Target, a PknH-like extracellular domain-containing protein from Mycobacterium: MASEPGDNNDHWVNQAVVSFPSAAKASSFVETTAGKWKNCAGKTVTVTNKSKTYRWTFAQVVGSPPRITMLETQEGAEGWECQRAMSVANNVIVDINSCGYHITDQGGALVDKIHKETKY

Starting antibody Fv (heavy chain H:, light chain L:, each numbered sequentially): VH: EVQLVESGGGLVQPGGSLRLSCAASGFNIKYPYIHWVRQAPGKGLEWVAYILPDLDLTDYADSVKGRFTISADTSKNTAYLQMNSLRAEDTAVYYCARDMERKNGVIYGALGYWGQGTLVTVSS VL: DIQMTQSPSSLSASVGDRVTITCRASQDGYGFLAWYQQKPGKAPKLLIYSADNLQSGVPSRFSGSGSGTDFTLTISSLQPEDFATYYCQQKYYYDYTFGQGTKVEIK

Here is the predicted structure of the unmutated complex.
């Protein structure tokens, strides 16, 4: 996972497009994910990667299925943030993590664009 | 102080072209959504397009798709609306707008800042 | 197909009146519902965001309520400067949609 600041990255994006066997299963996955994100809202979580420890503070979940976003801010990283965005249409989920020092809605915008351009 | 100043409106014949500018100050245009919203005489507001310049992501209302192009030049802190194949129904005041500030990590999709508008008249 | 229907299209009221304007959306916008005020010859001004949050600098006589698809803007005691046209607006995915407007006139 490349959500932590890289030594020289000013902006970082990870995207996944996942098809499920059915629309119901895809919808269920986003529902479950929204619940998991809501459990993290307002909390700071410690993550260990390569023996280095990072602390991430989660904002509130924005929206509800079929489209959710959440901002994550890395403690002590001079404003490094990630916007996680996930949406489902039919049996397809788009899952975006967009990170940088000037995050506004890059994750949400990417999810919307990918769904608009994806034929179902 | 956040400001948006539109320019480039005028009279144009059907089938013609016009380029609108939205000069921004008080913020870096690269990062927020920048919108065009129009209002025909005596009518309500109609959203036209947005751009998120950081990722060069755009979207358009169906009524203008294929004819209008939104863009931004971040070195000039200016957004543009290129309008081609203009029709009488495109006659309107065109506003440039920016979404409100993020609050508590949330982007609300509400247009917190507006320019004064520039009038486009499409008439023979 | 996203549509926003405001009621009424216009109304006449006196200073001091309580004014209520409604907005119905054809689709749940996940709380992304805003209200704007527009005076003749001027750009719109944001009043309410996220259905019920007052924008900074907006007088407390303005309030919003509602959720899902049904929303209300209320002016508790109409002032002379409140005679204007009011618009609701929803964001749903990449769709930004305005209601047709409600004109509030002096009786």
């Amino acid at each position: 996972m490349a959500s932590e600041p890289g030594d020289n990255n000013d902006h970082w994006v990870n995207q996944a497009v996942v098809s499920f066997p059915s629309a119901a299963k895809a919808s269920s996955f986003v529902e479950t994910t929204a619940g998991k994100w809501k459990n993290c809202a307002g909390k700071t979580v410690t993550v260990t990667n390569k023996s280095k420890t990072y602390r991430w503070t989660f904002a509130q979940v924005v929206g509800s299925p079929p489209r959710i976003t959440m901002l994550e801010t890395q403690e002590g990283a001079e404003g490094w943030e990630c916007q996680r965005a996930m949406s489902v249409a039919n049996n397809v989920i788009v899952d975006i993590n967009s990170c940088g020092y000037h995050i506004t809605d890059q994750g949400g915008a990417l999810v919307d664009k990918i769904h608009k351009e994806t034929k179902y | 102080e956040v400001q948006l100043v539109e320019s480039g409106g005028g009279l144009v014949q059907p089938g013609g072209s016009l380029r609108l500018s939205c000069a921004a100050s008080g913020f870096n245009i690269k990062y927020p959504y920048i919108h065009w919203v129009r209002q025909a005489p005596g009518k309500g507001l109609e959203w036209v397009a947005y751009i998120l310049p950081d990722l060069d992501l755009t979207d358009y209302a169906d009524s203008v798709k294929g004819r209008f192009t939104i863009s931004a030049d971040t070195s000039k802190n200016t957004a543009y609306l290129q309008m081609n194949s203009l029709r009488a129904e495109d006659t309107a005041v065109y506003y440039c707008a920016r979404d409100m500030e993020r609050k508590n990590g949330v982007i609300y999709g509400a247009l917190g800042y507006w320019g004064q508008g520039t009038l486009v008249t499409v008439s023979s | 197909d996203i549509q926003m229907t405001q009621s009424p299209s216009s109304l006449s009221a006196s200073v001091g009146d309580r004014v209520t304007i409604t907005c119905r959306a054809s689709q749940d916008g996940y709380g992304f519902l805003a209200w704007y005020q527009q005076k003749p010859g001027k750009a719109p001004k944001l009043l309410i965001y996220s259905a019920d949050n007052l924008q900074s600098g907006v007088p407390s006589r303005f309030s919003g309520s509602g959720s899902g698809t049904d929303f209300t803007l209320t002016i508790s005691s109409l002032q002379p400067e409140d005679f204007a046209t009011y618009y609701c607006q929803q964001k749903y995915y990449y769709d930004y949609t305005f209601g047709q407007g409600t004109k509030v006139e002096i009786k």

Nothing was tested at the bench, so all structures and effects on binding are model predictions.

## Variant 1: H:L57F and L:F32R

With H:L57F and L:F32R in place, predicted binding was much weaker than for the starting design, the initial reference. H:L57 in CDR-H2 had rested against A109, L110 and K113 on a target helix, while L:F32 in CDR-L1 covered target V62. The variant had no reliable pose. A rigid ring may have crowded the helix, or arginine may have been a poor partner for valine, but the two effects could not be separated.

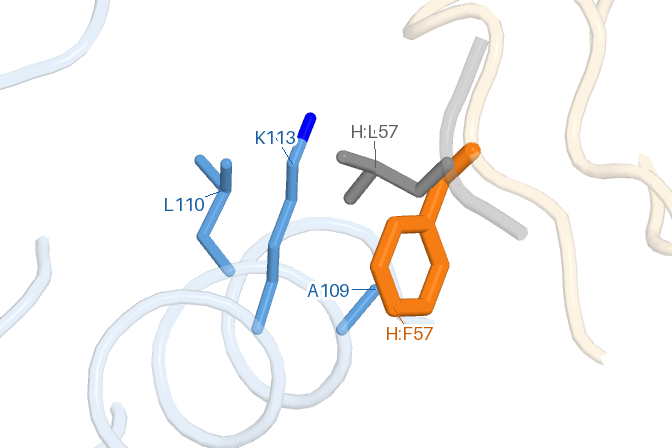
H:L57F beside target A109, L110 and K113, with the old side chain gray, the new one orange and target residues blue. The close-ups each come from a single predicted structure, whose polar contacts are dashed; the text counts only contacts that most of the models share.

## Variant 2: H:D54S and H:G105Y

Carrying H:D54S and H:G105Y, the modelled complex appeared less stable than the reference. H:D54 in CDR-H2 had hydrogen-bonded to target H11 and Q106, and H:G105 in CDR-H3 had only grazed target A59 and L71. The new pose was uncertain. Serine might have fallen short of those hydrogen bonds, or replacing glycine might have strained the loop.

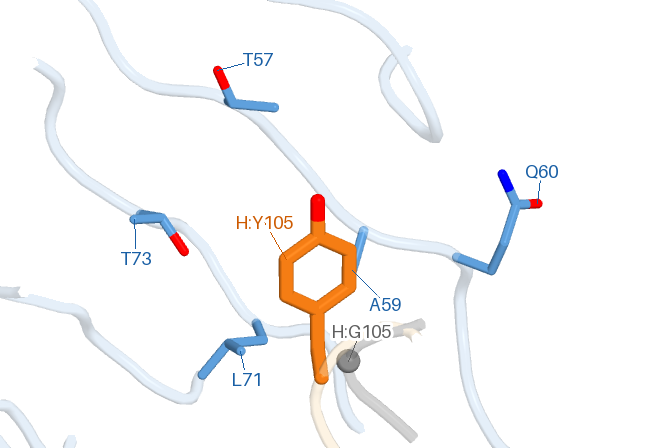
H:G105Y with target A59, Q60 and L71.

## Variant 3: L:K91Q

L:K91Q left predicted affinity about where it was, and the mutation was not kept. This CDR-L3 lysine had sat near target R67, another positive charge. Glutamine removed that pairing but found no lasting contact, and H:L55 lost its packing against target H11. Any relief from repulsion was presumably small or offset.

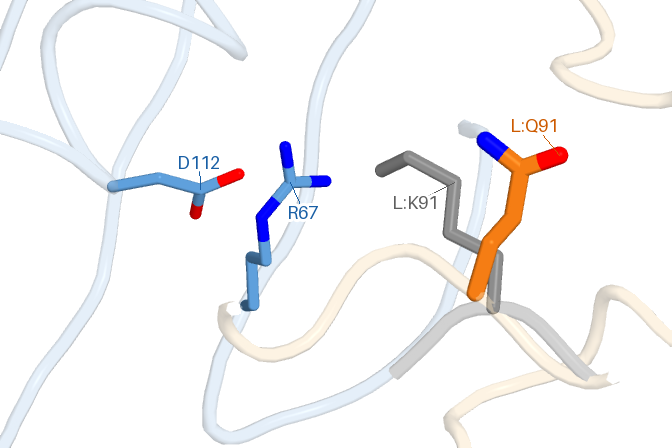
L:K91Q with target R67 and D112.

## Variant 4: H:L55V

When the binder carried H:L55V, its predicted affinity fell sharply. The CDR-H2 leucine had spanned target H11, Q106 and L110, and the variant could not be placed with confidence. Valine is also hydrophobic, but it is shorter and branches nearer the backbone, which suggested that this site needed reach.

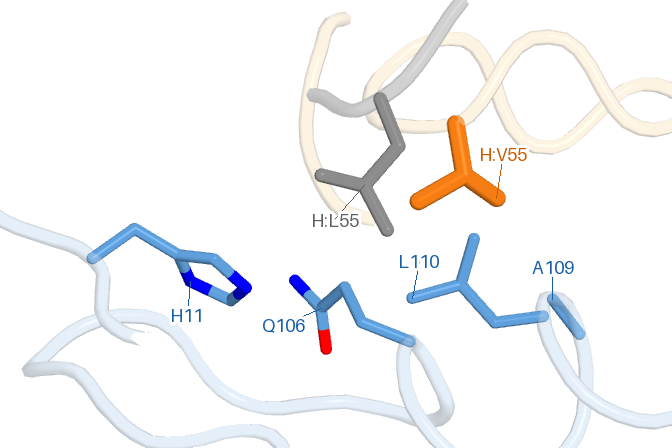
H:L55V with target H11, Q106, A109 and L110.

## Variant 5: H:Y31D and H:L55A

Once H:Y31D and H:L55A were introduced, binding was expected to drop far below the reference. H:Y31 in CDR-H1 had leaned on target H102 and made a backbone hydrogen bond to target T104. No dependable pose emerged. Shortening H:L55 was a plausible cause, given the valine result, so the cost of losing the tyrosine ring remained unknown.

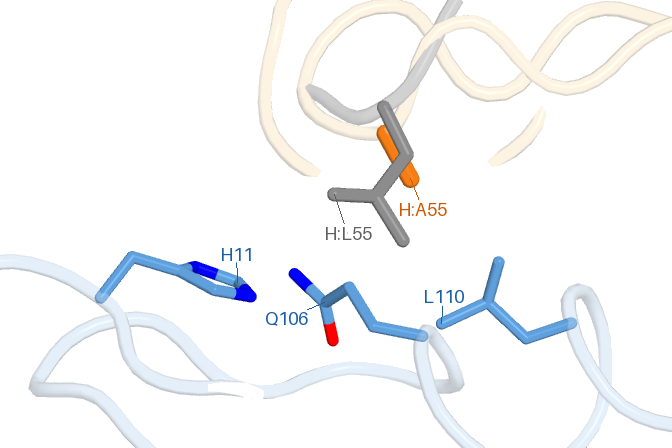
H:L55A laid onto the earlier design's pose, with target H11, Q106 and L110.

## Variant 6: L:K91L

With L:K91L in place, computed binding was much weaker than for the reference. Leucine, like glutamine, removed the charge near target R67, yet this time the pose was unresolved. Since glutamine had been tolerated, the position probably needed a polar side chain more than a positive one.

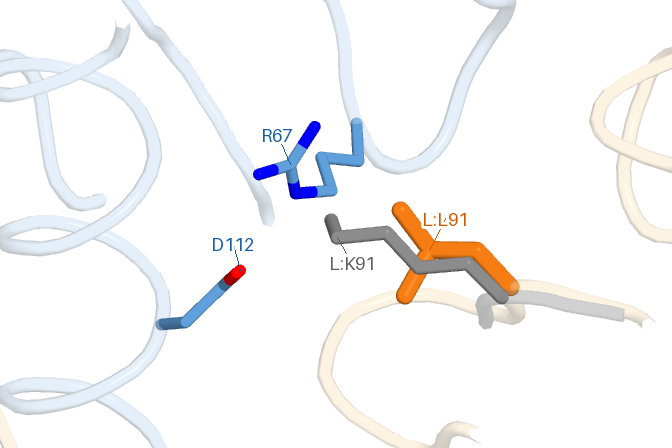
L:K91L overlaid on the earlier design's pose, with target R67 and D112.

## Variant 7: H:I107M and H:G112A

Carrying H:I107M and H:G112A, both in CDR-H3, the modelled complex appeared far more stable and became the reference. H:I107 had contacted target T104 and D105, whereas methionine kept only T104. Neither residue at H:112 touched the target consistently.

The new contacts lay elsewhere: H:Y108 met target V62, L:Y30 met target R67, and L:Y93 met target D112. Flexible methionine or the more restricted alanine backbone may have resettled the loops, but neither mutation was tried alone.

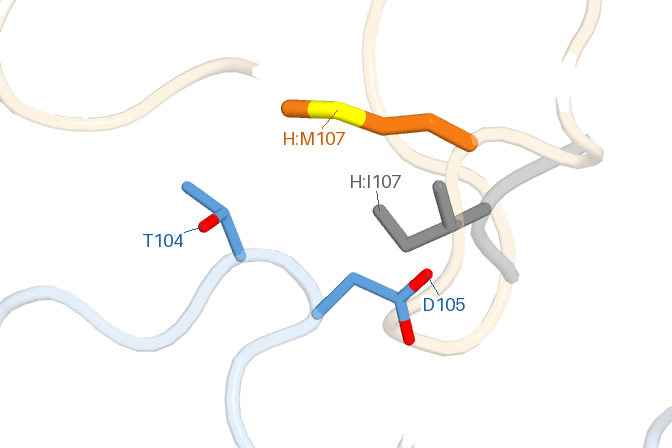
H:I107M with target T104 and D105.

## Variant 8: H:D59W and H:N104Q

H:D59W with H:N104Q weakened predicted affinity relative to the new reference. In CDR-H2, H:D59 had formed a salt bridge with target K116, and tryptophan exchanged it for packing against target A109 and K113. In CDR-H3, H:N104 had contacted target A59 and Q60 and hydrogen-bonded to the Q60 backbone, while the longer glutamine only brushed A59.

Other contacts shifted too, with H:T58 gaining a backbone hydrogen bond to target K113 and H:Y108 leaving target V62. The gains apparently did not repay the lost interactions.

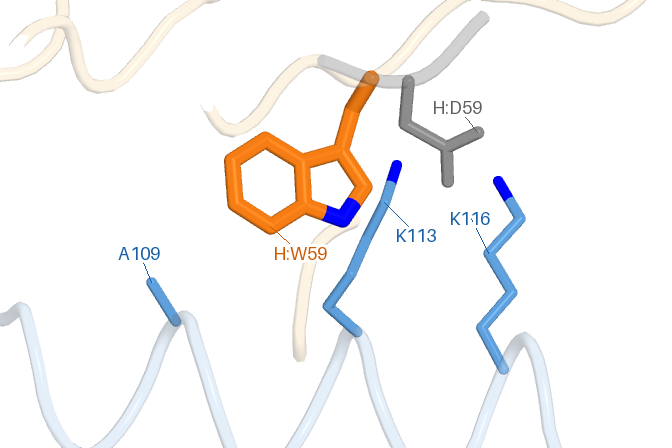
H:D59W with target A109, K113 and K116.

## Variant 9: H:L52F

When the binder carried H:L52F, its predicted affinity rose, making this the reference. The CDR-H2 leucine had reached only target Q106. Phenylalanine lay across target D105, Q106 and A109, where a loop runs into the helix, and its broad face probably covered that surface better.

H:Y33 gave up packing on target A109, as did H:L57 on target L110. Framework residue H:K65 was also no longer close to the like-charged target K116, which may have helped.

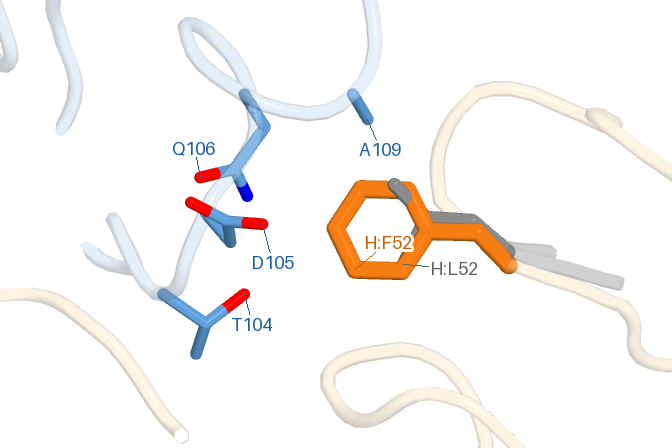
H:L52F with target T104, D105, Q106 and A109.

## Variant 10: H:N104G

Once H:N104G was introduced, binding was expected to decrease relative to the reference. Glycine lost the packing and the hydrogen bond to the target Q60 backbone, and hardly reached target A59. L:Y93 also left target S87, although H:M107 picked up target D105. Together with the glutamine variant, this suggested that asparagine's short amide suited that target loop.

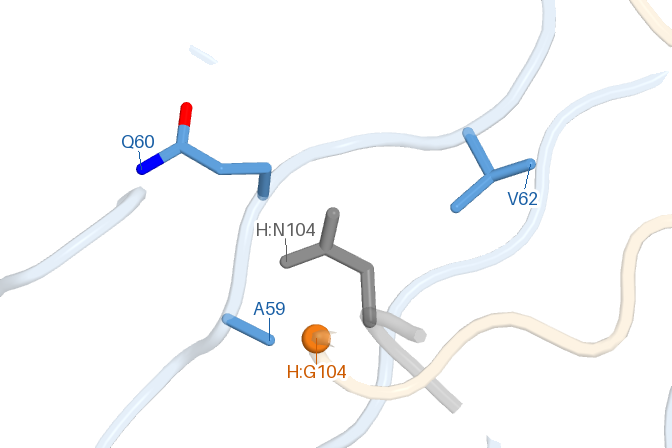
H:N104G with target A59, Q60 and V62.

## Variant 11: H:M107N and L:Y93L

With H:M107N and L:Y93L in place, predicted binding was far weaker than for the reference. Asparagine at H:107 traded packing on target T104 for packing and a backbone hydrogen bond with target D105. In CDR-L3, L:Y93 had covered target R67, S87, D112 and H115, whereas leucine reached only D112 and K116.

L:F32 lost target V62 and H:N104 lost its packing on target Q60. New polar contacts, including a salt bridge from L:D95 to target K116, did not compensate. Losing the broad tyrosine ring was a reasonable suspect, though either mutation could have been responsible.

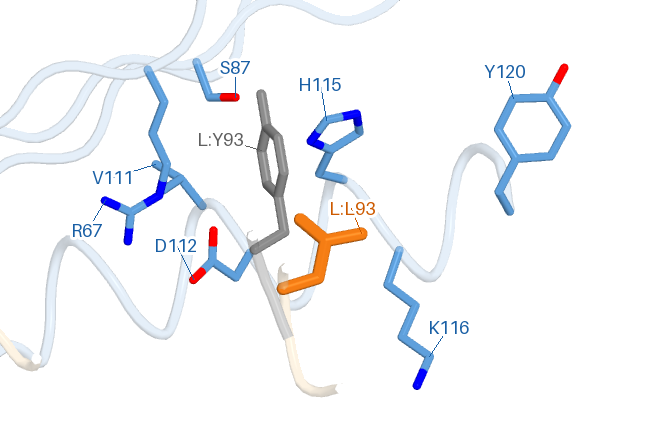
L:Y93L with target R67, S87, D112, H115 and K116.

## Variant 12: H:G109N and L:Y94S

Carrying H:G109N and L:Y94S, the computed complex appeared more stable and took over as the reference. H:G109 in CDR-H3 had made no persistent contact, while asparagine hydrogen-bonded to target D105, a natural partner for an amide donor. In CDR-L3, serine gave up most of the tyrosine's packing on target D112 and K116.

H:Y33 and H:L57 regained their lost helix contacts, while H:N104, H:Y108 and L:Y30 lost packing on target Q60, V62 and R67, respectively. The benefit could have come from the hydrogen bond, the reduced bulk or both.

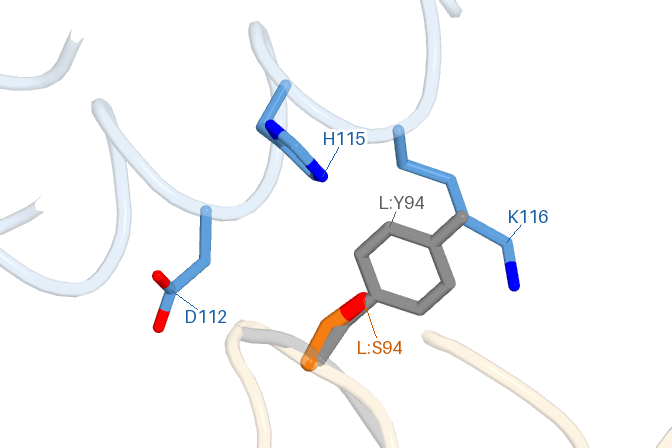
L:Y94S with target D112, H115 and K116.

## Variant 13: L:Y93R

L:Y93R greatly weakened predicted affinity. Arginine still lay against target D112 and H115 but lost the tyrosine's contact with target R67, which L:F32 now touched. An aromatic ring can pack against arginine without repelling it, so a broad, uncharged side chain seemed preferable here, consistent with the earlier leucine variant.

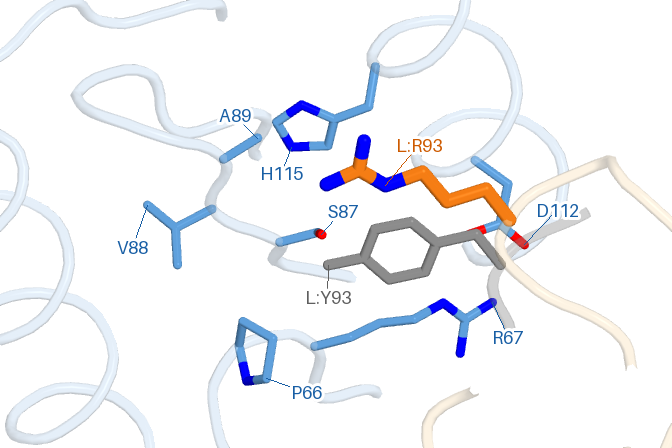
L:Y93R with target R67, S87, D112 and H115.

## Variant 14: L:D95P

When the binder carried L:D95P, its predicted affinity fell steeply. The CDR-L3 aspartate had formed a salt bridge with target K116, which proline scarcely touched. L:S94 gained hydrogen bonds to that lysine, but H:N109 lost its bond to target D105. Both the missing charge and proline's constraint on the backbone may have contributed.

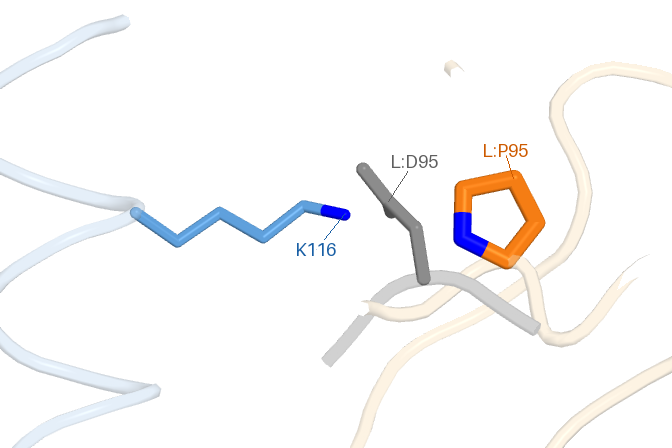
L:D95P with target K116.

## Variant 15: H:F52M and H:L55F

Once H:F52M and H:L55F were introduced, binding was expected to stay level with the reference, which was retained. Methionine at H:52 covered the same target residues as phenylalanine: D105, Q106 and A109. The ring at H:55 kept target Q106 but exchanged L110 for H11 and V13. Both sites seemed to accept another large hydrophobic residue, although opposing effects could have cancelled.

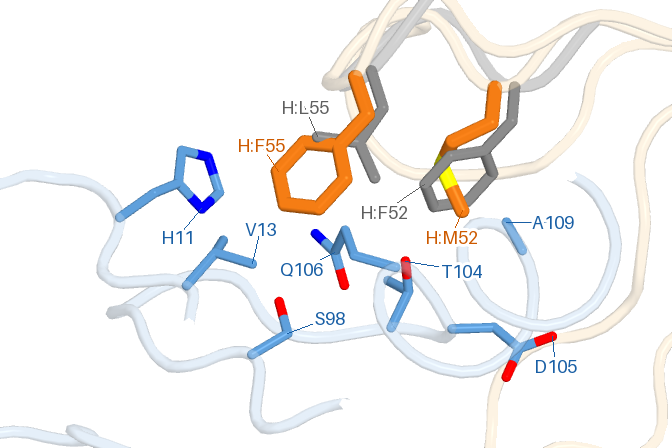
H:F52M and H:L55F with target H11, V13, D105, Q106 and A109.

## The resulting design

The best design was variant 12, predicted to bind far better than the start. It carried H:L52F, H:I107M, H:G109N, H:G112A and L:Y94S.

Its sequence: VH: EVQLVESGGGLVQPGGSLRLSCAASGFNIKYPYIHWVRQAPGKGLEWVAYIFPDLDLTDYADSVKGRFTISADTSKNTAYLQMNSLRAEDTAVYYCARDMERKNGVMYNALAYWGQGTLVTVSS VL: DIQMTQSPSSLSASVGDRVTITCRASQDGYGFLAWYQQKPGKAPKLLIYSADNLQSGVPSRFSGSGSGTDFTLTISSLQPEDFATYYCQQKYYSDYTFGQGTKVEIK

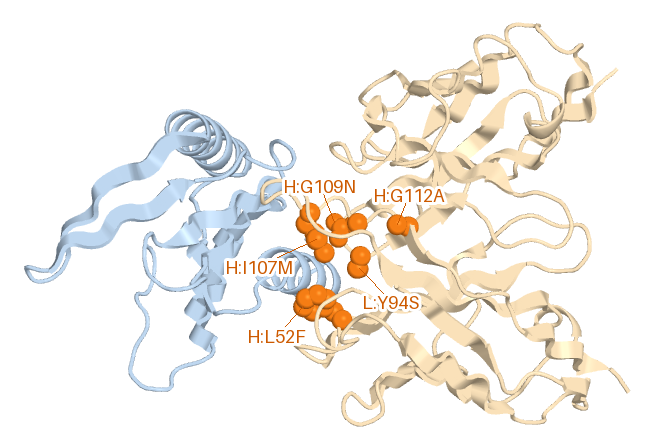
The whole complex, with the target pale blue, the binder pale orange and side chains that differ from the start as orange spheres.

The predictions favored hydrophobic coverage of the target helix around Q106, A109 and L110, using large side chains at H:52 and H:55 and leucine at H:57. Next to that patch, target D105 took hydrogen bonds from H:Y33 and H:N109 and packing from H:M107. H:Y31 on target H102, H:V106 and L:F32 on target V62, and the salt bridge from H:R102 to target E81 extended the interface, though none was probed alone.

Farther along the helix, the predictions favored acidic residues at H:59 and L:95 for target K116, tyrosine at L:93 across target R67, D112 and H115, and a polar residue at L:91, where lysine ended up paired with target D112. They argued against shortening H:55, removing the H:104 amide, or placing leucine at L:91, arginine at L:93 or proline at L:95.